The target is the HTH-type transcriptional regulator GltC from Sporomusa.

Target sequence: MEIQLLREFTCLAEHLNFSTAAKQLFIAQPVLSRHIADLEYALGVQLFARNKQSVQLTPIGAVVLAEAKTILAHYDEGIKKIQLAIAGFAGQLKIGFLGAPVKNFFPELISRFRSTYPNVDLHLNQLNLGSLTHALKRGDIDIGFTLSFDLSKLTGYCWQTLYSESLAVVLRHDHPAASQHKISLAALSQENFILLSPEESPGLHNQIIDLCTANGFFPKLAKLSAFPENALLMVESAIGVAILPRHIQVYASPELRFLDIDGGGTGFDVVVIWGEVHANPAVPLFLKELENLQIENRNG

Starting minibinder: MLSASEAAEELAERLLEARKRVEDAGGDSELADEALAELFEFIVEVLKAFPDDPDLIEYARGDFSHIVERYEERR

In silico complex, binder last:
């Protein structure tokens, strides 16, 4: 009896619909039906009762379901332990992240992962957009927490949105517009802009340019900044205004104001990204803990 | 002769104009190439006039590359 038959059985028991379960399992419905019949024959029992309109679990099917879930849980845990043992010293996991986007959940995530997998050596490396992409490509990190810019240019990687966020205008408290909650970018067309380096953050730089040109102007350069934290300092120093991810506000002094931008085109996602091929067996374990944390709704 | 600040302002105007001309050219590669060539010539002049301004150089190069990339994606 193959472990896959138990997986197919539990999936069908969850959905009580052969078509739905077969779709979830990525197999043809006739294949699923045959596999369920094979399992019933092997066990000598009928697990499901069917009529013209429904699929129901039999009383003995319910007992088998409880045991199948227990068997699958032990099997999956055993496989993960074997993968970690095969990795040997690769019981380390290298995580690259941007500081601000993860601040609200990272301490809890890391604490829970360390409690669950105390033998995995975690290496945490705070990076910037450009350096994170390079580290991922070089294999210097296994998992990245980054923004949704330039992801389409990465082949061989998977990614998942954690939450969505928006760009905001950043200016000094004594700027004429500082009392506003929202601003039209056209009102800033004559300002001197602090822009993020196109070499360090090409996708983010380009989104800012596209947003400005959609509002009828190209932002006049006052200064480039390689890092959002330096851009905050430059705004505070009255060098110019900036358009930055709102999450950087966690580093801002009280002298700064963050204004929402009227119109569309300001959005982006905070994502987790990893290699499509799991060379490090700790990656799927970490992603499971991340999923269990149930990060919801972007804080603006 | 322009100051660095005046060059940045003129460059922003030229970048905006070139983006519009490339977009308006649609599939007409001759019109798009003409707009890009004119922008490139101006950028070369800026780079010669301000060889020691790394921000201006990176701005000009990065945003020229962005316009070229958008044009090539549409072809």
């Amino acid at each position: 009896m193959e472990i896959q038959l138990l997986r197919e059985f539990t999936c069908l028991a969850e959905h009580l619909n052969f078509s739905t379960a077969a779709k979830q399992l990525f197999i043809a419905q006739p294949v699923l039906s045959r596999h369920i019949a094979d399992l019933e024959y092997a066990l000598g029992v009928q697990l499901f009762a069917r009529n013209k309109q429904s699929v129901q679990l039999t009383p003995i099917g319910a007992v088998v379901l409880a045991e199948a879930k227990t068997i699958l849980a032990h099997y999956d845990e055993g496989i993960k332990k074997i993968q970690l043992a095969i990795a040997g010293f690769a019981g380390q996991l290298k995580i690259g992240f941007l500081g601000a986007p993860v601040k609200n959940f990272f301490p809890e995530l890391i604490s829970r992962f360390r409690s669950t997998y105390p033998n995995v050596d975690l290496h945490l490396n705070q990076l910037n957009l450009g350096s994170l992409t390079h580290a991922l490509k070089r294999g210097d990190i296994d998992i990245g927490f980054t923004l949704s810019f330039d992801l389409s240019k990465l082949t061989g990687y998977c990614w998942q949105t954690l939450y969505s966020e928006s760009l905001a205008v950043v200016l000094r408290h004594d700027h004429p517009a500082a009392s506003q909650h929202k601003i039209s970018l056209a009102a800033l067309s004559q300002e001197n802009f602090i822009l993020l380096s196109p070499e360090e953050s090409p996708g983010l730089h380009n989104q800012i340019i596209d947003l400005c040109t959609a509002n009828g102007f190209f932002p006049k350069l006052a200064k480039l900044s390689a890092f959002p934290e330096n851009a905050l300092l430059m705004v505070e120093s009255a060098i110019g205004v900036a358009i930055l991810p709102r999450h950087i506000q966690v580093y801002a002094s009280p002298e700064l104001r963050f204004l929402d931008i009227d119109g569309g085109g300001t959005g982006f996602d905070v994502v987790v990204i990893w290699g499509e091929v799991h060379a490090n067996p700790a990656v799927p374990l970490f992603l499971k803990e991340l999923e269990n944390l149930q990060i919801e709704n972007r804080n603006g | 002769m322009l100051s660095a600040s005046e060059a940045a302002e003129e460059l922003a105007e030229r970048l905006l104009e070139a983006r519009k001309r490339v977009e308006d050219a649609g599939g007409d590669s001759e019109l798009a190439d003409e707009a890009l060539a004119e922008l490139f010539e101006f950028i070369v002049e800026v780079l010669k006039a301000f060889p020691d301004d790394p921000d201006l150089i990176e701005y000009a190069r990065g945003d020229f590359s962005h316009i070229v990339e958008r044009y090539e994606e549409r072809r």

All structures and binding changes here come from a model's prediction of each variant's interface, and none is measured.

What happens if the binder takes Y59I and D63T together? In its third helix, Y59 lies against target L195, F218 and L221 and hydrogen bonds to the P219 backbone, while D63 touches target F218 and hydrogen bonds to H205. Predicted binding is greatly reduced, and the starting design remains the parent, the best design so far. The mutant cannot be placed reliably on the target, so neither edit can be singled out.

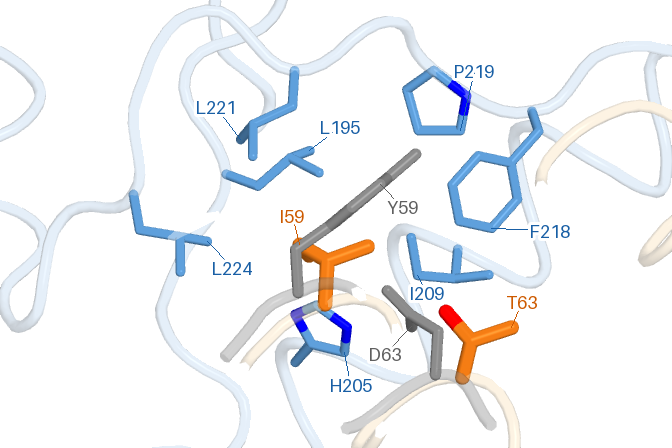
Y59I and D63T near target L195, H205 and F218, with old side chains gray, new ones orange and target residues blue. Here and below, any dashes link polar atoms that lie close in one sampled model; only those that persist from model to model count as bonds in the text.

How does E58L fare? Binder E58 touches target P198, E199 and L224 and hydrogen bonds to S197 and the E199 backbone, but sits near E199's negative charge. The modelled interface improves, and this mutant becomes the parent. L58 touches only target L224, while binder A12 gains contact with target K220. Relief from charge repulsion may outweigh the lost hydrogen bonds.

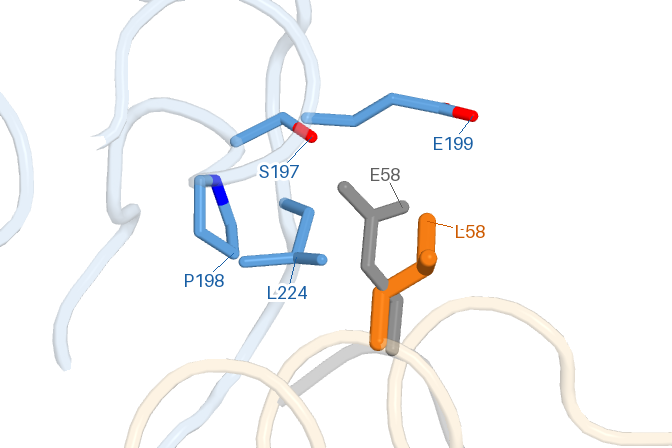
E58L beside target S197, P198, E199 and L224.

What if L58E reverses that edit and D63N joins it? Binder L58 rests on target L224, and D63 meets target H205 and F218. Predicted binding is greatly improved, and both edits carry forward. E58 recovers its contacts, while N63 keeps the H205 hydrogen bond and adds target I209. This parent differs from the start only by D63N, which therefore earns the credit. A neutral amide probably suits the nonpolar I209 and F218 better than a charge does.

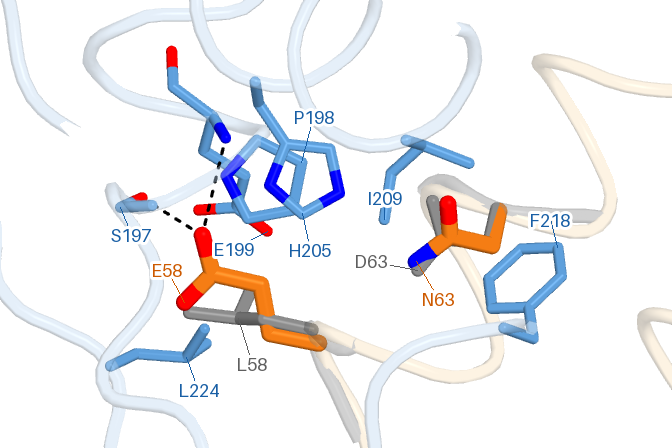
L58E and D63N with target E199, H205, I209 and F218.

Does pairing L16F with N63V help or hurt? L16, in the binder's first helix, lies against target T213, G216, F217 and F218, and N63 hydrogen bonds to target H205. The pair is expected to hurt badly and is dropped. F16 keeps the same neighbours, while V63 touches target I209 and F218 without bonding to H205. That missing bond is a plausible cause, though the edits are not separated.

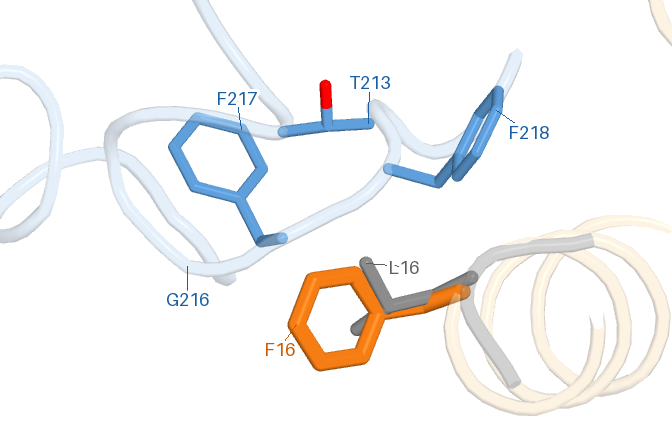
L16F against target T213, G216, F217 and F218.

And if L16F comes with H66R instead? Binder L16 has the contacts just described, and H66 hydrogen bonds to target N206 and D210. Predicted binding is improved, making this the parent. F16 covers the same patch as leucine, and R66 leans on N206 without either hydrogen bond. The ring may fill its site better, or arginine may suit the nearby acidic D210, but neither is tested alone. The result also points to N63V as the previous mutant's likelier problem.

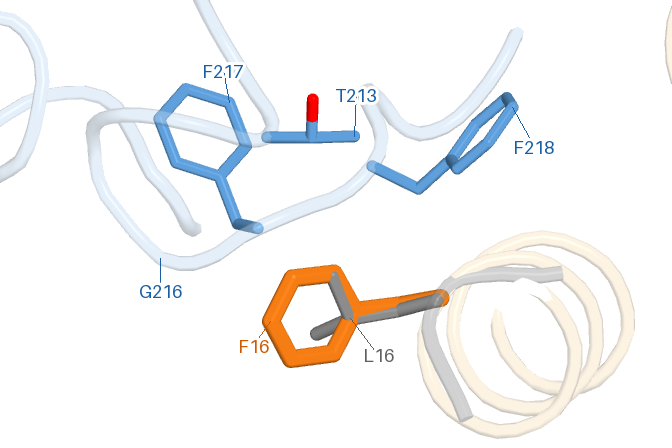
L16F beside target T213 and the loop residues G216, F217 and F218.

What does adding a hydroxyl through A12S do? Binder A12, in the first helix, sits against target F218. The modelled interface deteriorates, so alanine stays. S12 still touches F218, but binder Y59 loses a contact with target H205. A polar group is probably less welcome than a plain methyl beside this aromatic ring.

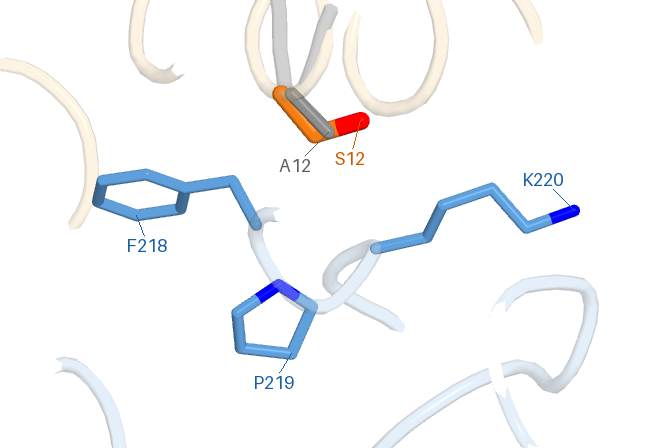
A12S near target F218, P219 and K220.

How about combining A12S with Y59F? Binder A12 touches target F218, while Y59 sits among target L195, H205, F218 and L221 and hydrogen bonds to the P219 backbone. Predicted binding is reduced, and the parent stands. F59 keeps the ring contacts but loses the hydrogen bond, and S12 now bonds to that backbone. The new bond apparently cannot make up for what the pair gives away.

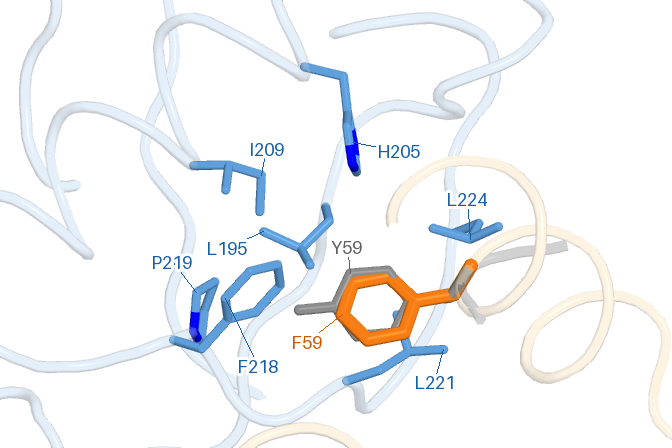
Y59F among target L195, H205, F218, P219 and L221.

Where do E9F and R70G lead? Binder E9 rests against target K220, and R70 only grazes target D210. Together they are expected to hurt severely, and neither is kept. F9 still meets K220, G70 has no lasting target contact, and binder R19 loses its hydrogen bond to target T213. Glycine may loosen the third helix, or removing the acid beside K220 may sacrifice an attraction.

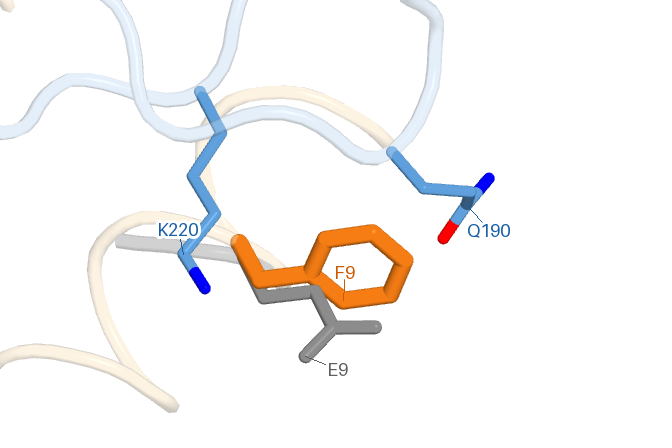
E9F with target Q190 and K220.

What does Y59F do by itself? It removes only the hydroxyl through which the binder's tyrosine bonds to the target's P219 backbone. The modelled interface deteriorates sharply, so tyrosine stays. F59 still touches target L195, H205, F218 and L221. With those contacts preserved, the lost hydrogen bond is the likely cause, perhaps because it leaves a sheltered backbone group without a partner.

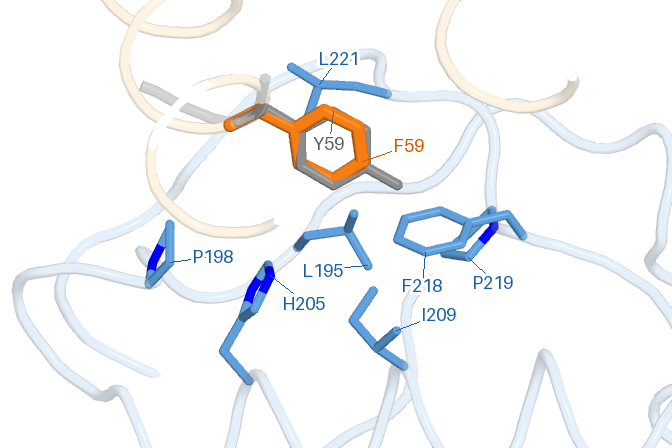
Y59F with target L195, F218, P219 and L221.

Suppose L15M accompanies Y59F: what then? Binder L15 touches target F218, as does Y59, which also holds the P219 backbone. Predicted binding is reduced relative to the parent, and both edits are discarded. M15 stays on F218, and F59 adds target L224 but lacks the hydrogen bond, while binder F16 slips off F218. The missing hydroxyl again fits the loss, though the contacts do not clearly explain why it is milder than with Y59F alone.

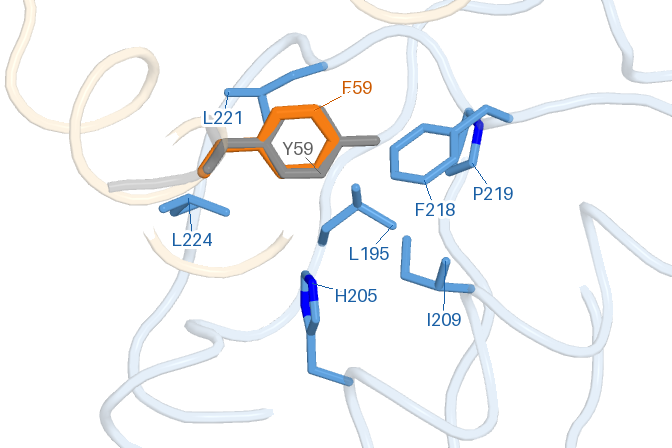
Y59F near target F218, P219, L221 and L224.

How does the interface respond to R19Y? In the binder's first helix, R19 forms a salt bridge with target D210 and a hydrogen bond with T213. Predicted binding is greatly reduced, and arginine is retained. Y19 touches T213 but makes neither polar interaction. Those losses seem to outweigh gains elsewhere, including a salt bridge from binder E9 to target K220.

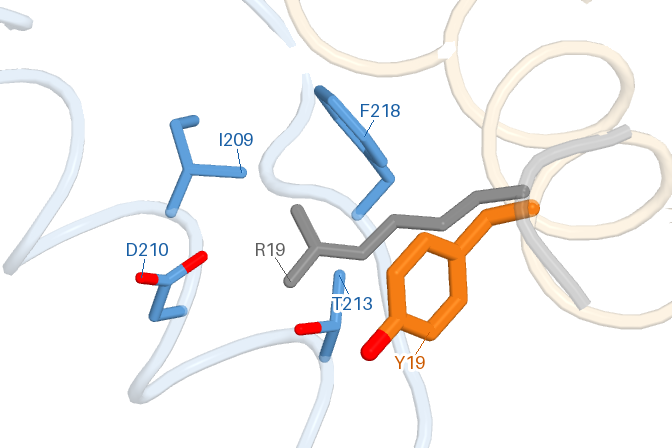
R19Y beside target I209, D210, T213 and F218.

What comes of N63H with R66N? Binder N63 hydrogen bonds to target H205 and touches F218, while R66 lies against target N206. The modelled interface deteriorates markedly, leaving the parent in place. H63 keeps the hydrogen bond and presses against H205, I209 and F218, whereas N66 hardly reaches N206. Histidine may crowd its site, or the shorter, neutral N66 may miss arginine's reach and charge.

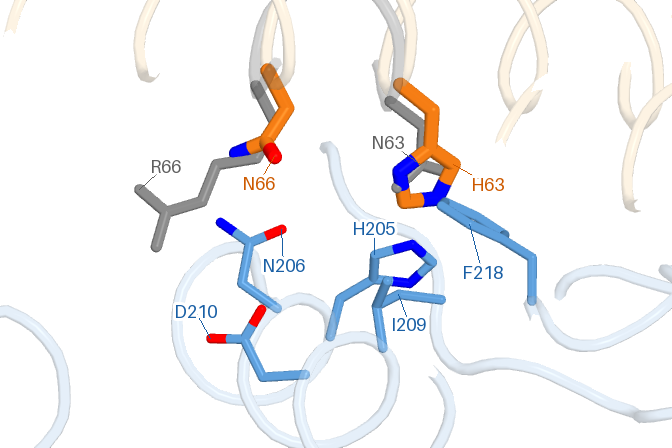
N63H and R66N with target H205, N206, I209, D210 and F218.

What is the effect of L15M alone? The binder's leucine touches just target F218. Predicted binding is essentially unchanged, and the parent is kept. M15 meets the same ring, while binder A12 gains target K220, binder F16 loses target F218 and binder Y59 loses target H205. One medium-sized nonpolar side chain seems able to stand in for another here.

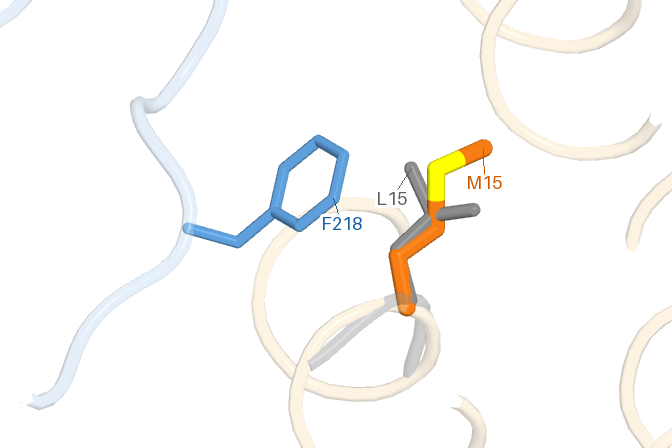
L15M against target F218.

How does A12E turn out? It puts glutamate where the binder's alanine meets target F218. The edit is expected to hurt greatly and is not adopted. No dependable bound arrangement emerges, so there are no new contacts to read. Taken with A12S, the result suggests a snug, nonpolar site that disfavors a hydroxyl and tolerates a long, charged side chain even less.

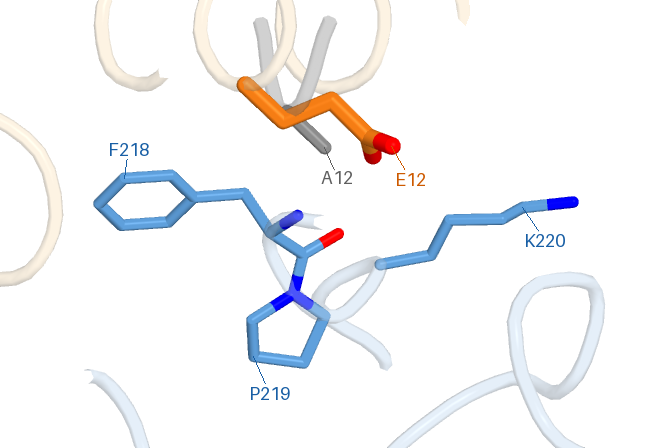
A12E near target F218, P219 and K220.

The best design overall carries L16F, D63N and H66R. Its interface is modelled with confidence, and its predicted binding is greatly improved over the start.

Final sequence: MLSASEAAEELAERLFEARKRVEDAGGDSELADEALAELFEFIVEVLKAFPDDPDLIEYARGNFSRIVERYEERR

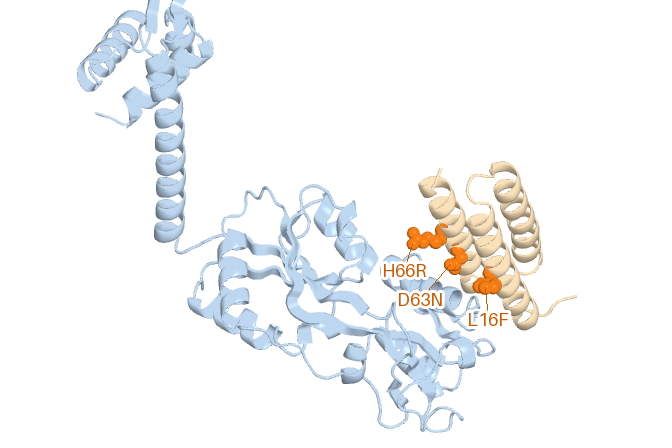
The final complex, with the target pale blue, the binder pale orange and the side chains changed by L16F, D63N and H66R as orange spheres.

The predictions favor a binder that surrounds target F218 with nonpolar surfaces and adds well-placed polar bonds nearby. On the binder's first helix, that means a small alanine at 12, leucine or methionine at 15, a large hydrophobic residue at 16, and arginine at 19 to reach target D210 and T213. On its third helix, they favor tyrosine at 59, bonded to the target's P219 backbone, and neutral asparagine at 63, bonded to target H205. Binder F16 and R66 are supported only as a pair, and L58 is favored over glutamate in the starting design but untested alongside N63.

In the binder, the predictions argue against polarity or charge at 12, losing the hydroxyl at 59, and trading the arginine at 19 for tyrosine. Less certainly, since these edits come in pairs, they also disfavor threonine, valine or histidine at 63, asparagine at 66, and phenylalanine at 9 with glycine at 70.